The target is an iron-sulfur cluster biosynthesis family protein from Allobaculum, or possibly one domain of it. The site is built mostly of β-strands, bordered by loops and a little helix, and a 94-residue minibinder lays its first strand alongside one of them. All structures and binding outcomes here are computed, not measured.

Target sequence: MLTITDAAANVLKPMLEENHADGLMATLHQTCCSAAPVFQMVRYEEGDKPVEINGIKVLMDEDTAKYCDDAFVDLQNGELMVFAPAEGGGCGCGGHHDH

Starting binder: NRLKSMLKRYFSDRKRGIYFNAFLVYRFDERTGIYRAHIFLSVENRIKGEVYYEEIYDYEVSSEEGLNRVKEEFRRRLRRFEKELERILKKIYQ

Modelled complex:
Amino acid sequence: MLTITDAAANVLKPMLEENHADGLMATLHQTCCSAAPVFQMVRYEEGDKPVEINGIKVLMDEDTAKYCDDAFVDLQNGELMVFAPAEGGGCGCGGHHDH
Amino acid sequence: NRLKSMLKRYFSDRKRGIYFNAFLVYRFDERTGIYRAHIFLSVENRIKGEVYYEEIYDYEVSSEEGLNRVKEEFRRRLRRFEKELERILKKIYQ
């Protein structure tokens, strides 16, 4: 499951309030070499089922949640950083593995 | 080795279909000794199928100093993007 450190959550909470957002939405962005989880502040709509992680609501579909199982959000040098597992070796626009 | 991305505060208006992206993703490839980095900045309307703004940059650098220069490049481009957002938002929401 996606995790959010205390340091990151402490920055995210006021950020969400300042922007009048209900929480985060995570999606997968495809690069040439891999998919990367990316986050946006959103207001939730009826029927949305966000999960709560360290006091932060996060909306993700099943595929995104699976990619985020070993991902975490942390505060590094005053910046919010997302850490996710790297897929496969080498960049080549098709270098991902089936494993 | 982990994929890393800088999370920045951006609000998407899902009802209108307006989505903002602003991120830097990078990783160190131990096989080549190269950092690979990707910058993506965009504003789009997913309902209308319109792209209001898009910048995509890819970098290969062989040192932490090189990666730090990419991070600074991202910060510079992000500042410009944020200034452009005012013009874009006026156009969308007028």

Each round is compared with the incumbent, the best design so far. In the first, the Ser5Ala, Tyr10His form of the binder is predicted to grip the target about as tightly as the start. Position 5 holds target Val82 through a main-chain hydrogen bond, which alanine makes as readily as serine. Position 10 loses its main-chain bond to target Met41, at no evident net cost. The start remains the incumbent.

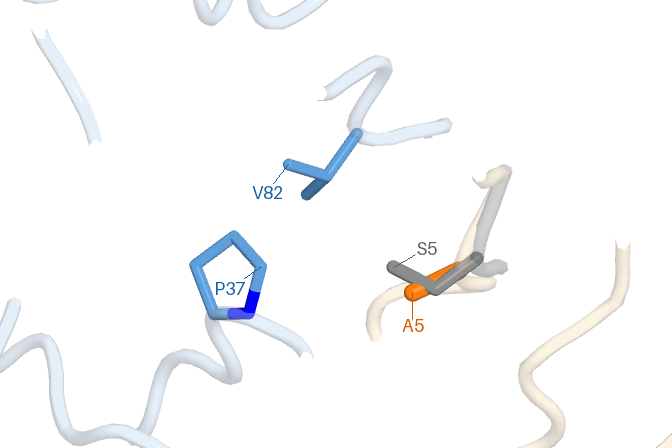
Ser5Ala beside target Pro37 and Val82, with the old side chain gray, the new one orange and target residues blue. In every panel, a dashed line is a polar contact in that particular model; some don't hold up in repeat predictions, and the text doesn't count them.

On the next prediction, Phe11Met, Tyr19His and Arg27Phe would leave binding much the same. Methionine, still hydrophobic, keeps the contacts with target Ala21, Met41 and Arg43, though not Val42. Histidine lets go of target Met25, while the new phenylalanine meets target Ala86. These changes may be minor or may cancel, and none is kept.

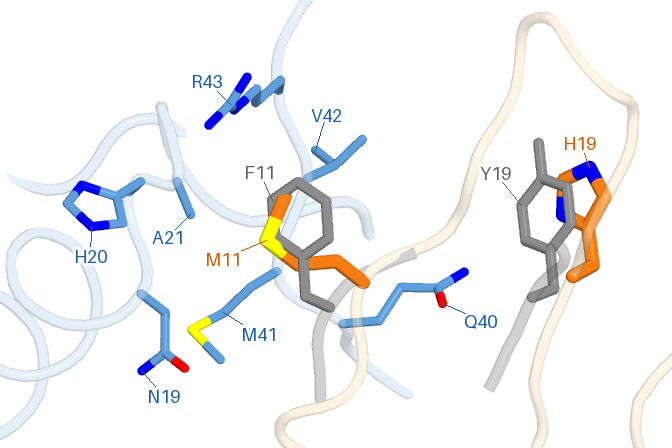
Phe11Met and Tyr19His, with target Ala21, Gln40, Met41, Val42 and Arg43.

With Arg9Lys and Phe40Tyr, predicted binding holds steady, and the incumbent stays. Lysine preserves the charge but leaves target Met15 and Met41, only brushing Asn19. Tyrosine rests against target His29 as phenylalanine did. New hydrogen bonds from binder Arg27 and Arg36 to the backbone of the target's tail may offset the loss.

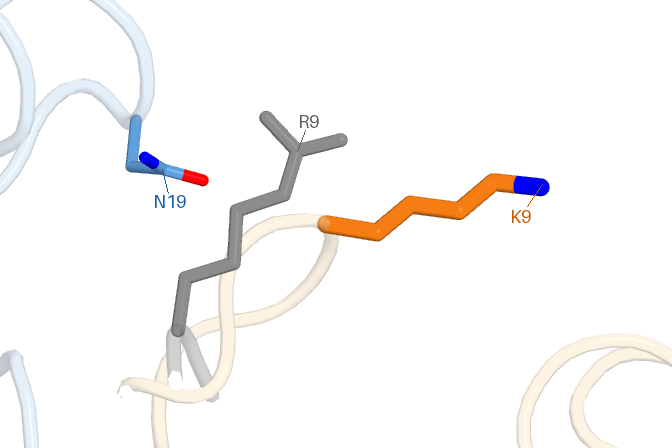
Arg9Lys near target Asn19, with the old binder overlaid on the new pose.

After Lys8Tyr and Phe11Pro, computed affinity holds, and neither is kept. Position 8 hardly reaches the target with either side chain. Proline touches target Asn19 and Met41, a smaller footprint than the aromatic ring had, and binder Tyr10 and Arg14 lose hydrogen bonds to the target backbone. The contacts don't explain why this is tolerated.

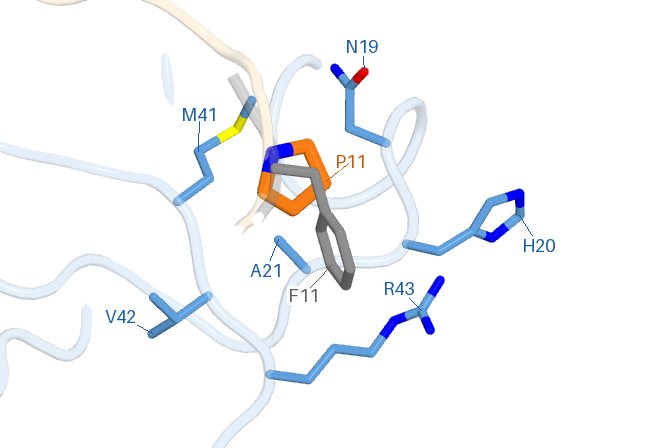
Phe11Pro among target Asn19, Ala21, Met41, Val42 and Arg43.

Given Phe11Tyr and Phe23Trp, the model would expect essentially unaltered binding. Tyrosine retains only target Met41, and tryptophan covers the same target His29 and Val38 as the smaller ring. The added bulk seems to buy nothing, so the start stands.

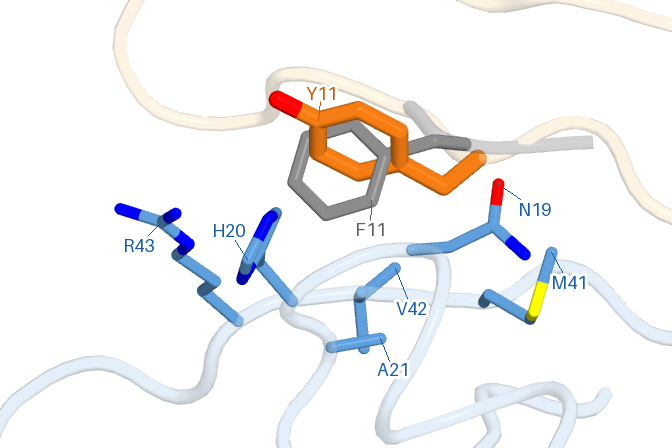
Phe11Tyr beside target Ala21, Met41, Val42 and Arg43.

Our model suggests that Asn1Trp with Phe20Ile enhances recognition of the target. Asparagine only grazed target Ala86, whereas the indole lies against target Phe72, Phe83, Ala84 and Pro85. Position 20 loses a backbone hydrogen bond to target Gln40, and binder Arg14 gains a salt bridge to target Glu45. Covering the aromatic patch is a plausible source of the gain, though neither substitution is tested alone. Both enter the new incumbent.

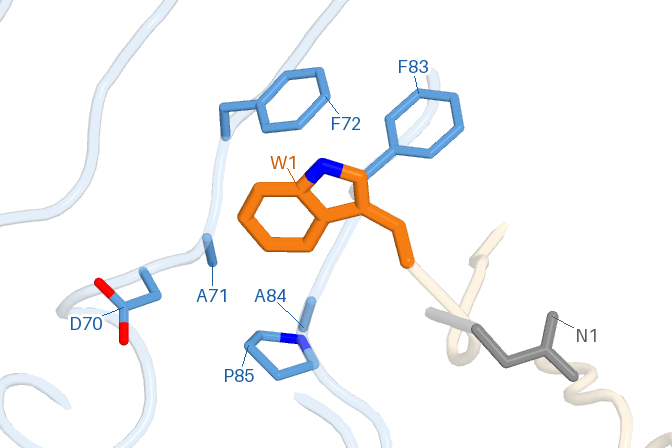
Asn1Trp with target Phe72, Phe83, Ala84 and Pro85.

The Phe11Pro, Arg27Ser form is predicted to grip less tightly and is dropped. Proline again gives up target Ala21, Val42 and Arg43, and the short serine all but leaves target Ala86. Binder Arg14 also loses its hydrogen bond to target Arg43 and its new salt bridge. Since proline was tolerated earlier, the cost may come from the serine, the combination or the changed background.

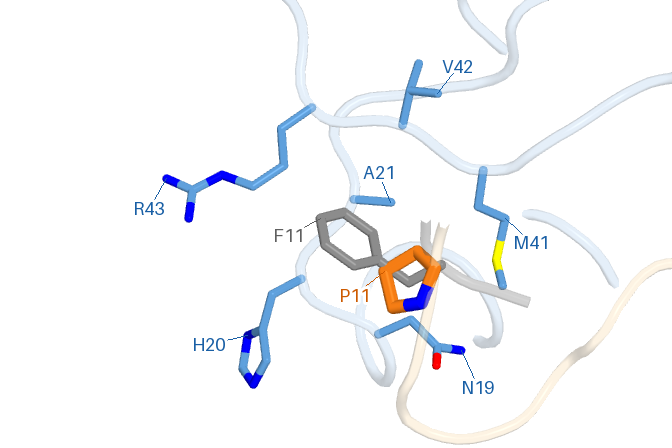
Phe11Pro facing target Asn19, Ala21, Met41 and Arg43.

On this round's prediction, Leu3Trp, Ile20Leu and Phe40Asn would make binding weaker. Binder Leu3 sat by target Ala36 and paired with the backbone of target Ala84. Tryptophan turns up instead among target Leu12, Phe39, Leu80 and Val82, in a shifted pose that breaks the main-chain bond from binder Ser5 to target Val82. Position 20 regains its bond to target Gln40, but asparagine largely loses target His29. Disturbed strand pairing is a likely cause, and the incumbent stays.

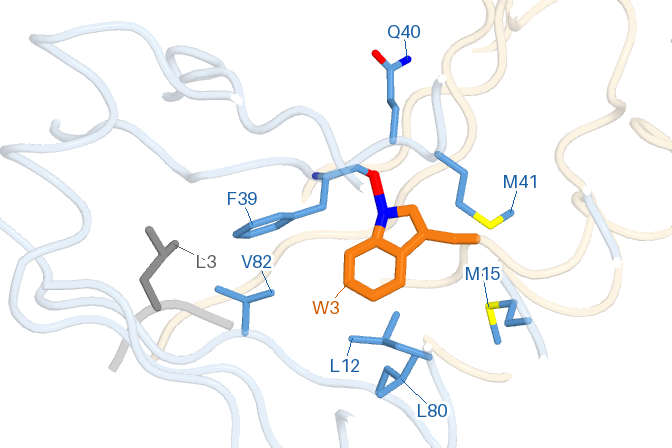
Leu3Trp with target Leu12, Phe39, Leu80 and Val82, the old binder overlaid on the new pose.

With Tyr19Arg, Ile20Gln and Phe23Arg, predicted binding weakens sharply, and the set is discarded. The model cannot place this binder reliably, so there are no new contacts to read. The two rings had covered target Met25, His29 and Val38, and charged side chains probably suit that largely nonpolar surface poorly, though no single substitution can be blamed.

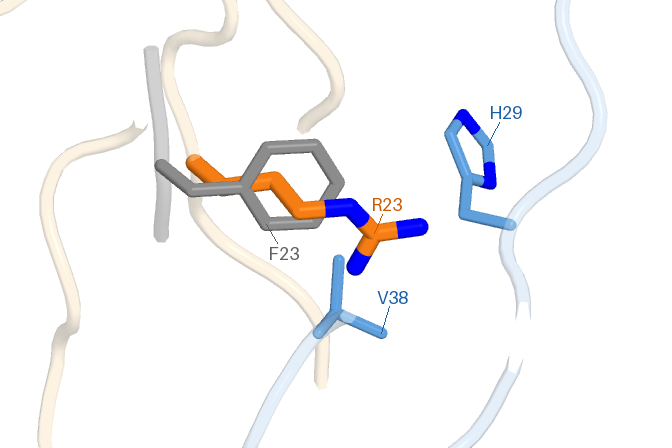
Phe23Arg with target His29 and Val38.

As a result of Trp1Asn, Arg2Tyr and Ser5Val, computed affinity increases greatly. Tyrosine takes over target Phe72, Phe83 and Ala84 from the tryptophan, where the incumbent's arginine made only glancing contact. The restored asparagine adds a main-chain bond to target Ala86. Valine keeps the backbone bond to target Val82 and adds nonpolar contact with it, and its β-branched shape generally favors a strand. Together they appear to give a longer, better packed pairing, and all are carried forward.

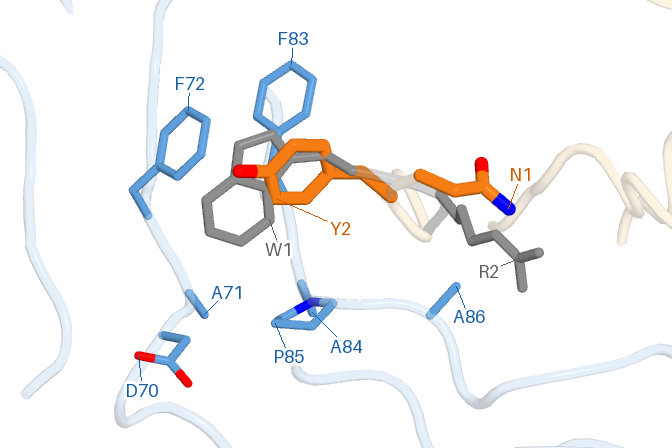
Trp1Asn and Arg2Tyr with target Phe72, Phe83, Ala84 and Ala86.

Given Arg9Ile and Arg27Phe, the model would expect much improved binding, and this becomes the incumbent. At position 9, arginine lay along target Met15, Met41 and Leu80, while isoleucine settles against target Phe39, Gln40 and Leu80 without bringing a charge into that greasy neighborhood. Position 27 loses a hydrogen bond to target Gly89 and only skims Cys33 and Ser34. Isoleucine therefore looks the likelier contributor, although the pair is never separated.

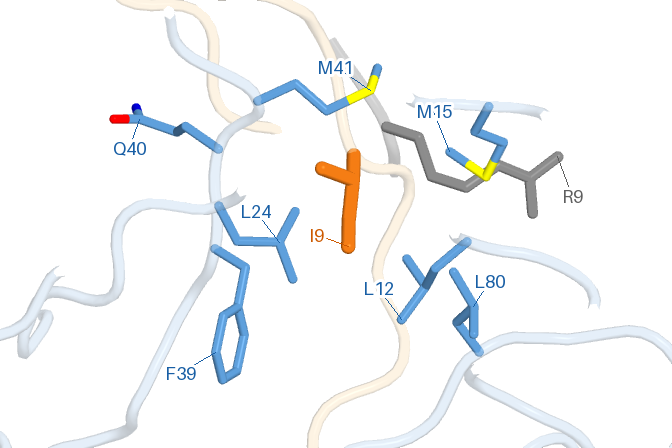
Arg9Ile among target Met15, Phe39, Gln40, Met41 and Leu80.

Our model suggests that Tyr2Phe with Phe27Met has little effect on recognition, so neither is kept. Phenylalanine covers the same aromatic patch and adds target Pro85, which implies that the tyrosine hydroxyl is dispensable. Methionine at 27 stays as peripheral as the ring it replaces.

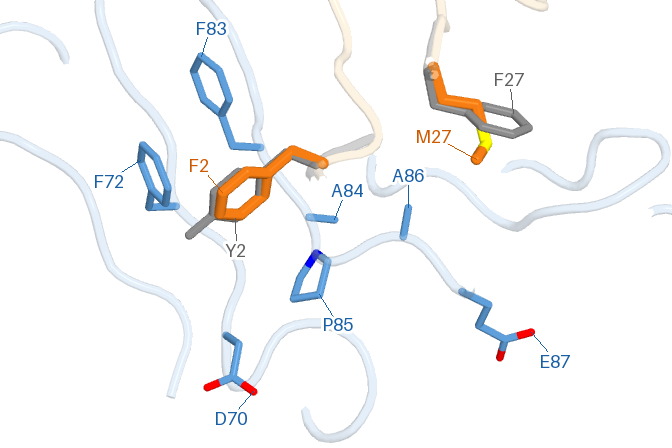
Tyr2Phe and Phe27Met with target Phe72, Phe83, Pro85 and Ala86.

The Leu3Ile, Met6Leu, Ile20Val form is expected to grip about as tightly as the incumbent, which stays. Isoleucine loses target Ala36 but, unlike the earlier tryptophan, preserves the main-chain bond to target Ala84. Leucine keeps target Met81 and reaches Glu79, and position 20 still only grazes target Gln40. Conservative aliphatic swaps seem to be easily absorbed here.

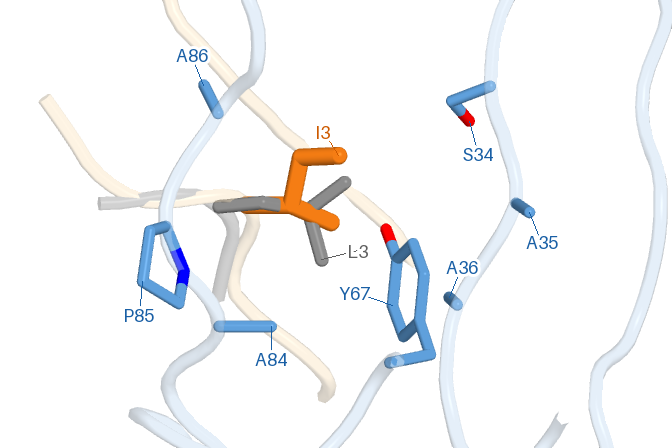
Leu3Ile near target Ala36, Ala84 and Ala86.

On the next prediction, Ile9Leu and Val25Ile would make binding no different to speak of, and they are not adopted. Leucine extends the contacts of position 9 to target Met15, Leu24 and Met41, and isoleucine at 25 adds target His29. Binder Leu7, however, comes away from target Leu80 and Val82, so the packing may simply be redistributed.

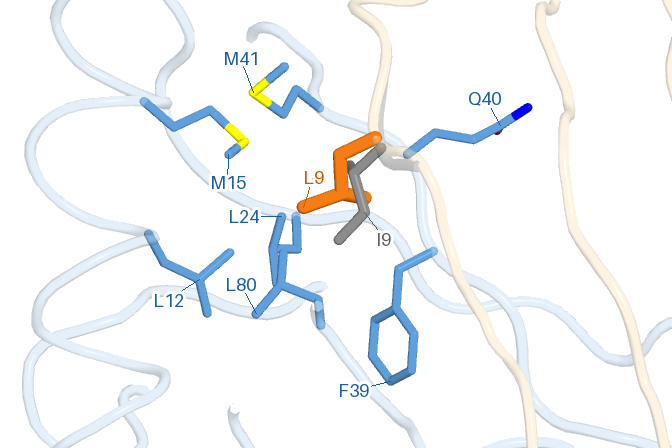
Ile9Leu among target Met15, Leu24, Phe39, Met41 and Leu80.

With Tyr2Trp, Ser12Ile and Arg14His, modelled binding holds steady, leaving the incumbent in place. Tryptophan is another ring that fits over target Phe72 and Phe83. Isoleucine keeps the main-chain bond to target Met41 and adds contact with Val42. Histidine retains target Met25 and Val42 but loses the salt bridge to Asp48, which suggests that this ion pair is not essential.

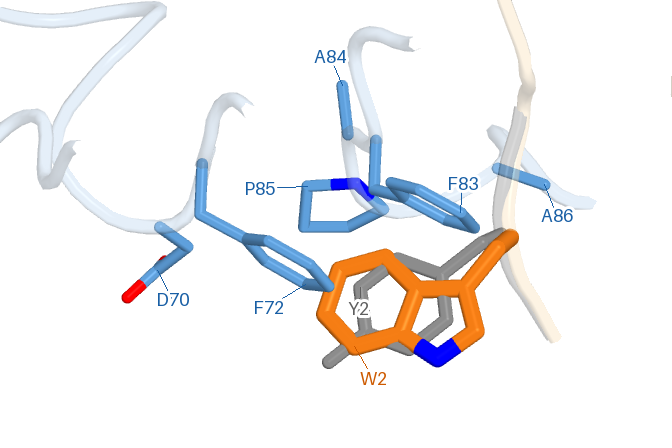
Tyr2Trp beside target Phe72, Phe83, Ala84 and Pro85.

As a result of Lys4Tyr and Val5Tyr, predicted affinity decreases, and both are dropped. The ring at 4 keeps target Phe83 but loses Met81. The ring at 5 keeps target Val82 and reaches Ala36 and Pro37, yet binder Leu3 loses target Ala36 and binder Tyr2 loses target Phe72. The extra bulk may be displacing neighbors that were already well seated.

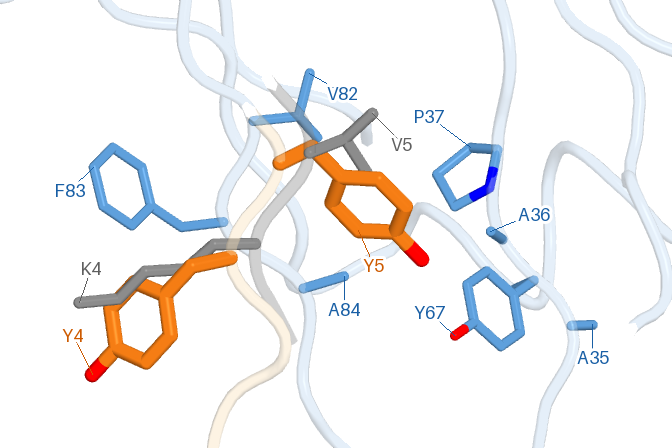
Val5Tyr and Lys4Tyr with target Ala36, Pro37, Val82 and Phe83.

Given Asn1His, Arg14His and Tyr19Trp, the model would expect roughly unaltered binding, so the incumbent stands. Position 1 keeps its main-chain bond to target Ala86. Histidine at 14 trades the salt bridge with target Asp48 and the bond to Arg43 for a hydrogen bond to Gln40, and the ring at 19 moves from target Met25 to Thr27 and Gln40. These look like even exchanges.

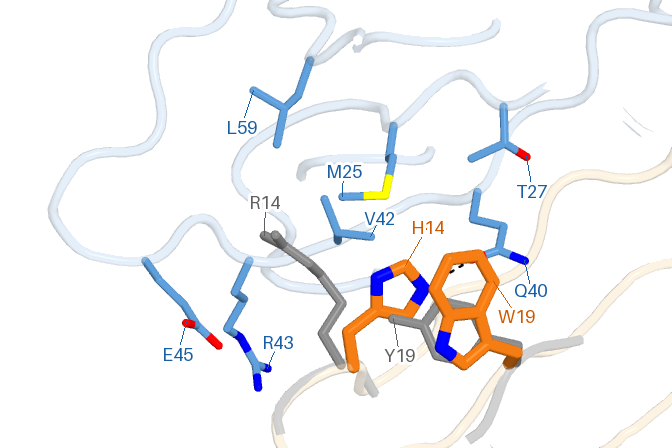
Arg14His and Tyr19Trp with target Met25, Thr27, Gln40 and Val42.

The best design overall is the one from the Arg9Ile and Arg27Phe round. It is predicted to bind far better than the start, from which it differs by Arg2Tyr, Ser5Val, Arg9Ile, Phe20Ile and Arg27Phe.

Final binder: NYLKVMLKIYFSDRKRGIYINAFLVYFFDERTGIYRAHIFLSVENRIKGEVYYEEIYDYEVSSEEGLNRVKEEFRRRLRRFEKELERILKKIYQ

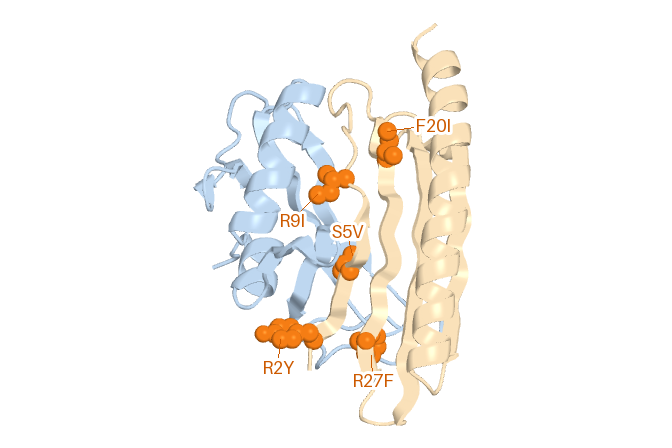
The whole final complex, with the target pale blue, the binder pale orange and the side chains that differ from the start as orange spheres.

The predictions favor a binder whose first strand pairs with the backbone of target Leu80, Val82, Ala84 and Ala86, supported by nonpolar side chains of fitting size. That means an aromatic ring at binder position 2 over target Phe72 and Phe83, with tyrosine, phenylalanine and tryptophan all serving. It also means leucine or isoleucine at 3, a compact valine at 5, and isoleucine or leucine at 9 against target Phe39 and Leu80. Because the substitutions came in groups, these preferences are inferences.

Beyond that strand, the predictions favor keeping rings at binder positions 23 and 40 against target His29, and a loop that follows the backbone of target Met41. Phenylalanine gives the broadest contact at 11, while positions 1, 14, 20 and 27 allow some variety. They argue against bulky rings at 3 or 5, against arginines in place of the second strand's aromatics, and, less clearly, against proline at 11 combined with serine at 27.